Researcher: One lysine on this target faces a cluster of aspartates on the binder, an antibody Fv. The target is an HTH domain-containing protein from Flavobacteriaceae.

Target sequence: MNQKTYLKFSEVLEITGISERTFRYRIKELKTKYKNNPELLHKKQHSWKIHQSILFEFNPKYNITKTKKN

Starting design: VH: QITLKESGPTLVKPTQTLTLTCTVSGFSLTHYSVHWIRQPPGKALEWLGVIRIIGNTNYNAAFMSRLTITKDNSKNQVVLTMNNMDPVDTATYYCARSYLYSRTLAYWGQGTLVTVSS VL: DIQMTQSPSSLSASVGDRVTITCKASQDIEDDLAWYQQKPGKAPKLLIYDSSNRQTGVPDRFSGSGYGTDFTFTISSLQPEDIATYFCQQAYSSSLTFGQGTKLEIK

Here is the predicted structure of the unmutated complex.
């Protein structure tokens, strides 16, 4: 499995280690925070698309790895 | 080459605590989660739990009262501890690694049969 | 917990047949479904991940499809070495669950 630019719900849970409840709380806040940055956070066809560079927003212990913006 | 290997006792008496060690090679526990799964003879797979890269855990609710998973990143070891064993806990125990972003279990150990009997 | 229901529980088919196994999730799991093959005395082997992606080294006669709650696993032309039990597994929630398995036999 190769490095991913965008992650879905289950992938965010896996890489960050947060609970489903924590994801639900954070996403409410983050969708407002990133409303003008759809390249970082958006929902397509009922599935979240979360840019790798903002994973720290879900778990502050997570270190952003070497994904470049395209 | 990615490998996982389960080790520990193969016979445990009822009420005793089972401790199994998964020794991993070819990847770092700081980059991948490790899961424990068991299979009673002739029955379906049962997921027990996971320890994640940052050290937090999730457990199957049916086992969470007596199950602990820990790890030592520097020793490449993941440890399963299950208290108060019962004959119904007789099973083959596996450790497995997921992909980086997926809870799909791509790499499995060979498994170790643990028998719980007097 | 997300319940995974496989159909059929067992299946007998001839070499060369097309085999189809289904898996139904109790809730929407997007495409977070995996298929495993398990031969007696062996650990499970991952065949399909993310519903339709074939794991490296898996023959192309094995395929998967589905999104949401209904998933299908297909062997396009059954071979003698495909005798095994097949399991689906959801990878969507924090707690993983497996289907109860489908035992495949050659008649």

Modeller: That is Lys8, which forms salt bridges with L:Asp31, L:Asp32 and L:Asp50. H: and L: mark the binder's heavy and light chains, target residues have no prefix, and numbering is sequential along each chain. All structures and changes in binding here are computed rather than measured.

Researcher: Call the running best the template. The first trial pairs H:Y99M with H:L100H. H:Tyr99 grazes Glu14, and H:Leu100 rests against Ile15. What happens?

Modeller: The pair is expected to help and becomes the template. H:Met99 still only grazes Glu14, while H:His100 reaches Met1 as well as Ile15. H:Tyr101 gains a hydrogen bond to the Lys4 backbone, and H:Arg52 trades its Glu14 salt bridge for a bond to the Leu13 backbone. The loop may sit better, though either replacement could be responsible.

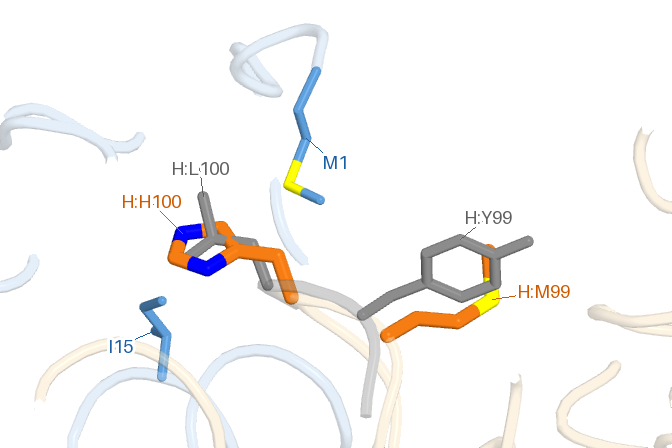
H:L100H and H:Y99M near Met1 and Ile15, with old side chains gray, new ones orange and target residues blue. In every panel, a dashed line is a polar contact in that particular model; the description keeps to bonds found in a majority of the models.

Researcher: What about H:Y101I with L:D32E? H:Tyr101 lies against Gln3, Lys4, Leu7, Glu11 and Ile15, and L:Asp32 bonds to Lys8 and Ser10.

Modeller: That variant is far inferior by the score, and no reliable pose emerges. Isoleucine probably cannot cover the ring's broad patch, and glutamate may place its charge too far out.

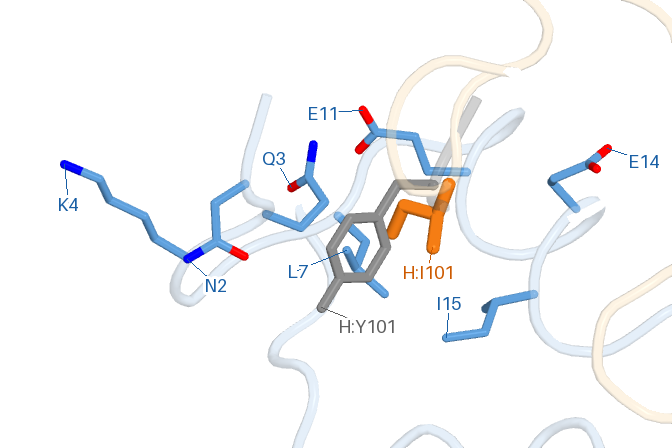
H:Y101I amid Gln3, Lys4, Leu7, Glu11 and Ile15.

Researcher: And H:R97V with H:S102N? H:Arg97 has no stable target contact, and H:Ser102 just brushes Glu14.

Modeller: They are expected to hurt greatly. Neither adds a contact, and although H:Arg52 regains Glu14, H:His100 loses Ile15 and H:Tyr101 its Lys4 hydrogen bond. One or both positions may support the shape of CDR-H3.

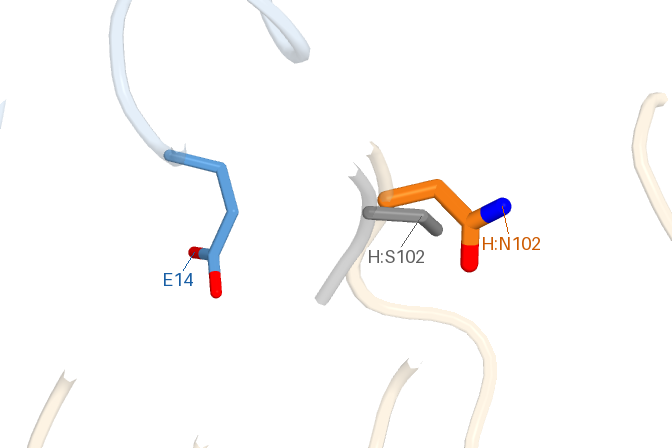
H:S102N beside Glu14.

Researcher: The next trial changes that serine again, H:S102K, alongside H:N56R. H:Asn56 hydrogen-bonds to the Gly17 backbone.

Modeller: The result is about level by the score, so the template stays. H:Lys102 forms a salt bridge with Glu11, but H:Arg56 merely skims Gly17 and Ser19, and H:His100 leaves Ile15. Gains and losses may cancel.

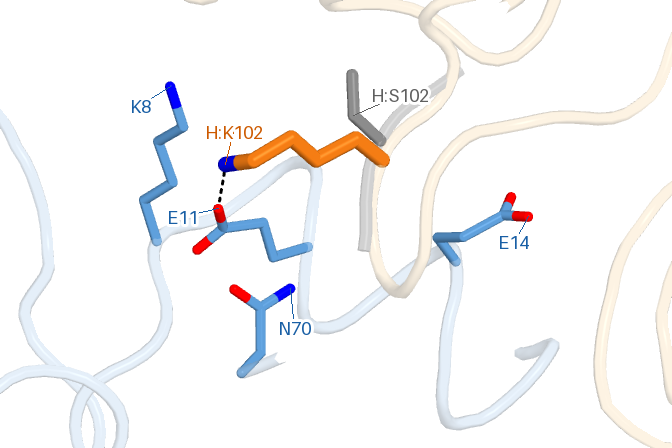
H:S102K with Lys8, Glu11, Glu14 and Asn70.

Researcher: How do H:H100W and L:S94N fare? H:His100 touches Met1 and Ile15, and the backbone of L:Ser94 bonds to Glu20.

Modeller: They are inferior by the score. L:Asn94 keeps that backbone bond, but H:Trp100 finds no lasting contact, and the heavy chain's bonds to the Leu13 and Lys4 backbones disappear. Tryptophan may be too bulky here.

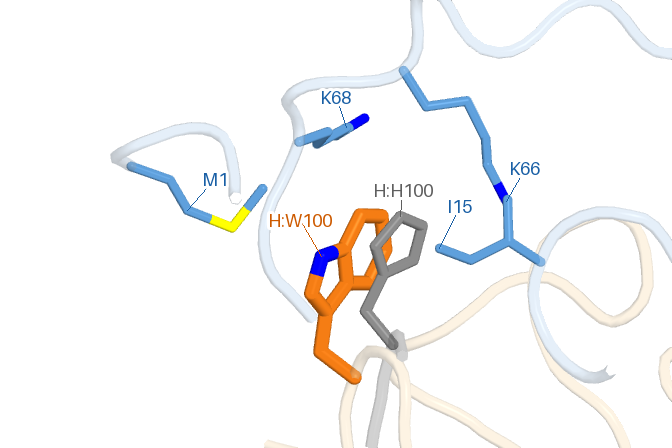
H:H100W with Met1, Ile15, Lys66 and Lys68.

Researcher: Consider H:R103I with L:D32Y. H:Arg103 lies along Leu13 and forms a salt bridge with Glu14, while L:Asp32 holds Lys8 and Ser10.

Modeller: This is expected to hurt badly, and the binder cannot be placed with confidence. Each replacement removes a charge that was paired with the target, which plausibly explains the loss.

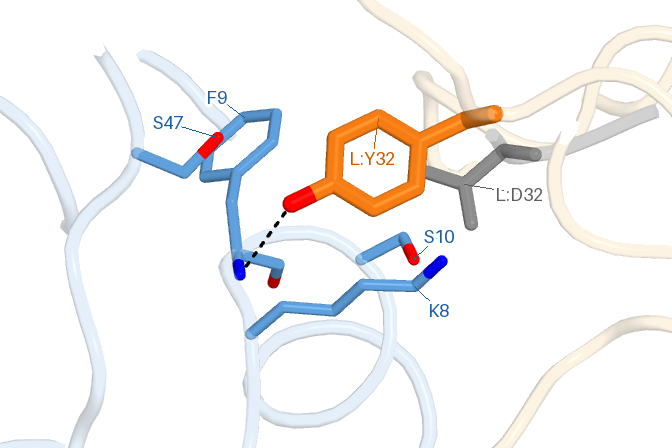
L:D32Y with Lys8, Phe9, Ser10 and Ser47.

Researcher: What if H:R103T replaces that same partner of Glu14, and L:S94H the serine bonded to Glu20?

Modeller: By the score, that is far inferior. H:Thr103 still touches Glu14 but cannot balance its charge, and L:His94 meets Leu13 instead of Glu20. Packing seems a poor substitute for those polar links.

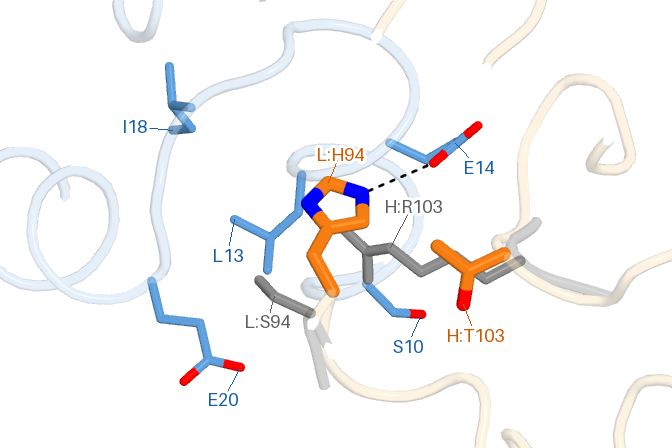
L:S94H and H:R103T with Ser10, Leu13, Glu14, Ile18 and Glu20.

Researcher: Next come H:Y32F and H:S98G. H:Tyr32 hardly reaches Met1, and H:Ser98 hydrogen-bonds to Glu14.

Modeller: Together they are superior by the score, and both enter the template. H:Phe32 skims Lys69 and Asn70, while H:Gly98 has no stable contact and H:Ser33 also loses its Glu14 bond. However, H:Ile2 and the H:Gly26 backbone engage Asn70, and H:Ile53 settles against Gly17. Trimming these side chains may let the heavy chain reseat, though their effects cannot be separated.

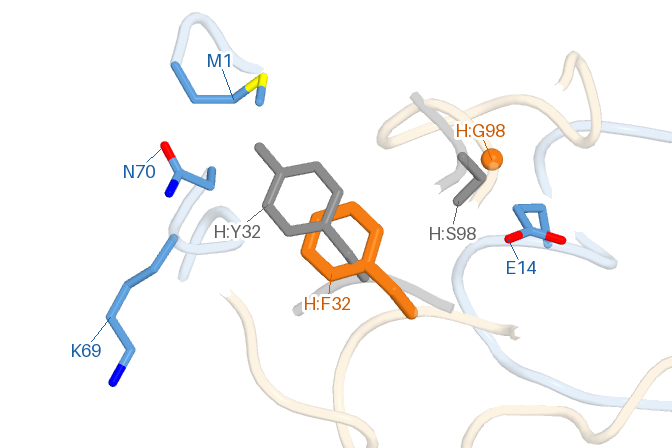
H:Y32F and H:S98G with Met1, Glu14, Lys69 and Asn70.

Researcher: And H:R52M with H:R103H? H:Arg52 now covers Gly17 and bonds to the Leu13 and Ile18 backbones. H:Arg103 contacts Leu13, Glu14 and the Ser10 backbone.

Modeller: They are expected to hurt severely, leaving no trustworthy pose. Methionine cannot donate arginine's hydrogen bonds, and histidine is shorter and mostly neutral, so either could undo the grip on this helix.

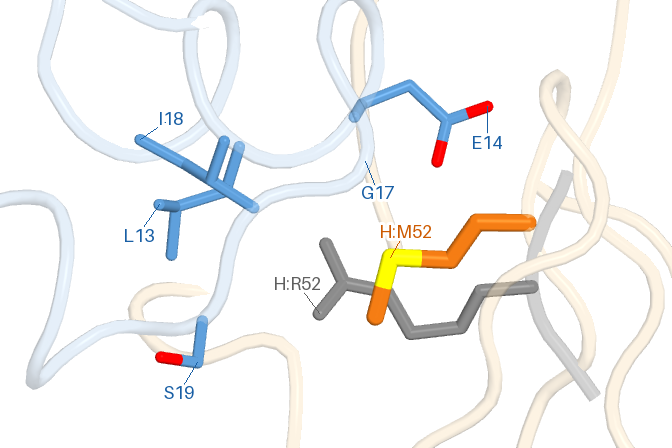
H:R52M with Leu13, Glu14, Gly17, Ile18 and Ser19.

Researcher: What of H:I53Y with L:E30Q? H:Ile53 sits against Thr16 and Gly17, and L:Glu30 touches and hydrogen-bonds to Ser47.

Modeller: The pair is greatly inferior by the score. L:Gln30 keeps the Ser47 bond, and H:Tyr53 leans on Ile15 and bonds to its backbone. But H:Arg52 loses both backbone bonds and H:Ile2 leaves Asn70, suggesting that the larger ring shifts the binder.

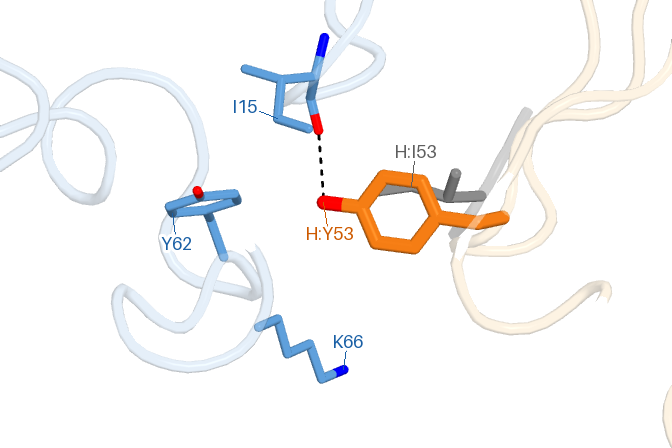
H:I53Y with Ile15, Tyr62 and Lys66, the old binder laid onto the new pose.

Researcher: H:H100L alone restores the starting leucine, where the histidine is now modelled against Lys68. Does it matter?

Modeller: It is expected to make little difference, and the template keeps histidine. H:Leu100 brushes Asn2 and Asn70, and H:His31 picks up Lys66. This hints that H:Met99 mattered more in the first trial, although the surroundings have since changed.

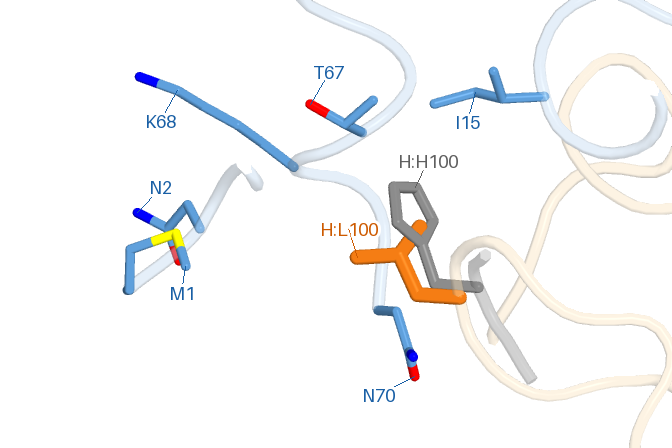
H:H100L with Met1, Asn2, Ile15, Lys68 and Asn70.

Researcher: Now take H:R103G with L:S93L. The arginine engages Ser10, Leu13 and Glu14, whereas L:Ser93 scarcely meets Glu20.

Modeller: This trial is expected to hurt. H:Gly103 hardly reaches Glu14, and H:Ile2 and H:Gly26 release Asn70. Meanwhile L:Leu93 nestles against Phe9 and Glu20, and H:Ser33 and H:Arg52 gain hydrogen bonds to Glu14. Those additions may explain why the loss is milder than in the other trials that remove this arginine.

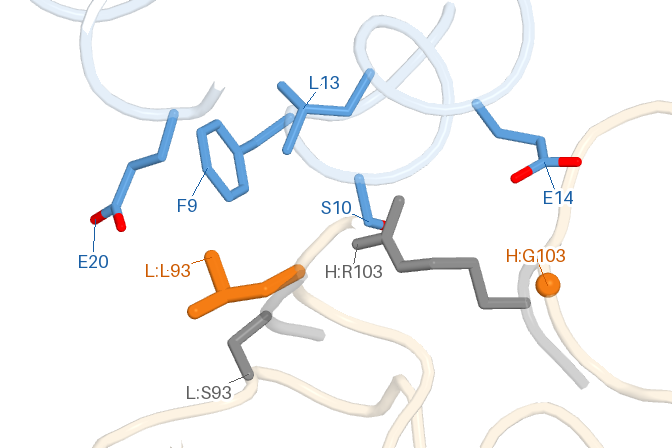
H:R103G and L:S93L with Phe9, Ser10, Leu13, Glu14 and Glu20.

Researcher: H:R97D and L:D31R both reverse a charge. H:Arg97 grazes Asn70, and L:Asp31 pairs with Lys8. What follows?

Modeller: The variant is inferior by the score, by a wide margin, and has no dependable pose. L:Arg31 would probably repel Lys8, and H:Asp97 may unsettle the base of CDR-H3.

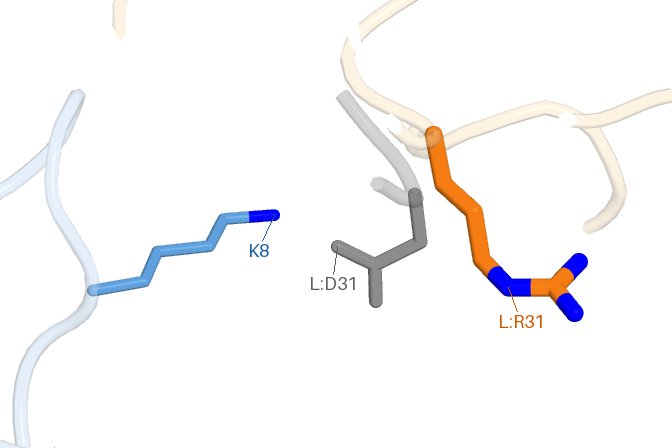
L:D31R beside Lys8.

Researcher: And L:D28I with L:D32Q? L:Asp28 lightly touches His46, and L:Asp32 still bonds to Lys8 and Ser10.

Modeller: They are expected to hurt greatly, and the pose is again uncertain. Glutamine can hydrogen-bond but cannot form the salt bridge. Every trial replacing L:Asp32 fares this way, which suggests a need for a short acid, though none changes it alone.

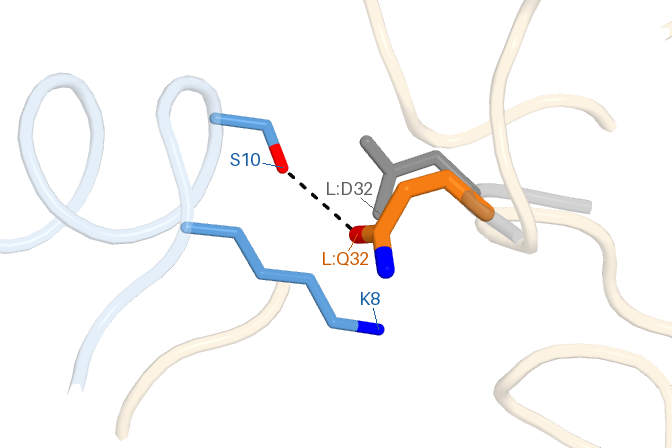
L:D32Q with Lys8 and Ser10.

Researcher: What does L:S94T do alone? The serine rests on Glu20 and bonds to it through both backbone and side chain.

Modeller: It is expected to help and joins the template. L:Thr94 keeps both bonds and adds contact with Leu13, which H:Arg103 gives up. L:Ser93 now bonds to Glu20, and H:Arg52 to the Gly17 backbone. Threonine likely suits the spot because it retains the hydroxyl while offering leucine a methyl group.

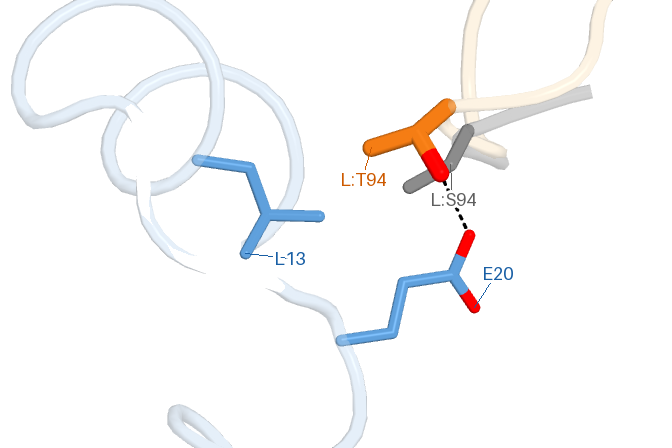
L:S94T with Leu13 and Glu20.

Researcher: Which design ranks highest overall?

Modeller: The one carrying H:Y32F, H:S98G, H:Y99M, H:L100H and L:S94T. It is far superior to the start by the score, and its interface is predicted with confidence.

Final design: VH: QITLKESGPTLVKPTQTLTLTCTVSGFSLTHFSVHWIRQPPGKALEWLGVIRIIGNTNYNAAFMSRLTITKDNSKNQVVLTMNNMDPVDTATYYCARGMHYSRTLAYWGQGTLVTVSS VL: DIQMTQSPSSLSASVGDRVTITCKASQDIEDDLAWYQQKPGKAPKLLIYDSSNRQTGVPDRFSGSGYGTDFTFTISSLQPEDIATYFCQQAYSTSLTFGQGTKLEIK

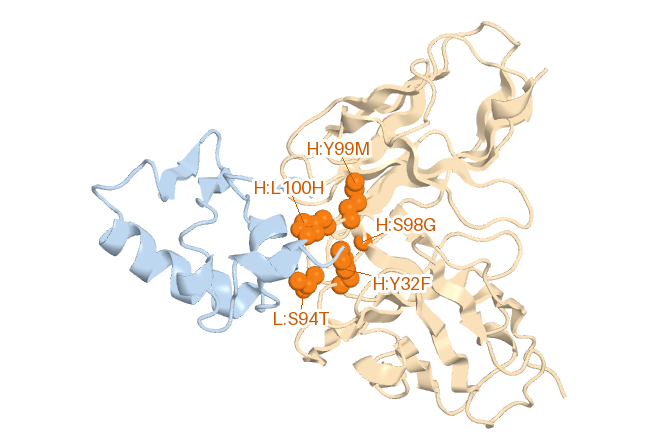
The final complex, with the target pale blue, the binder pale orange and side chains that differ from the start as orange spheres.

Researcher: So what does this target want from a binder?

Modeller: The predictions favor acids around Lys8, particularly L:Asp31 and L:Asp32, and a long positive side chain, H:Arg103, for Glu14. They favor H:Arg52 donating hydrogen bonds to the backbone at Leu13, Gly17 and Ile18, and a broad aromatic, H:Tyr101, across the patch around Leu7 and Ile15. Between Leu13 and Glu20, they prefer the small, branched, hydroxyl-bearing L:Thr94, the only gain traced to a single replacement.

The other preferences rest mostly on paired replacements and are less certain. H:Phe32, H:Gly98 and H:Met99, each smaller than the residue it replaces, accompany predicted gains, and H:His100 can equally be leucine. The predictions argue against removing or reversing the paired charges, putting large rings in place of H:Ile53 or H:His100, and assuming that H:Arg97 is free to change because it makes so little contact.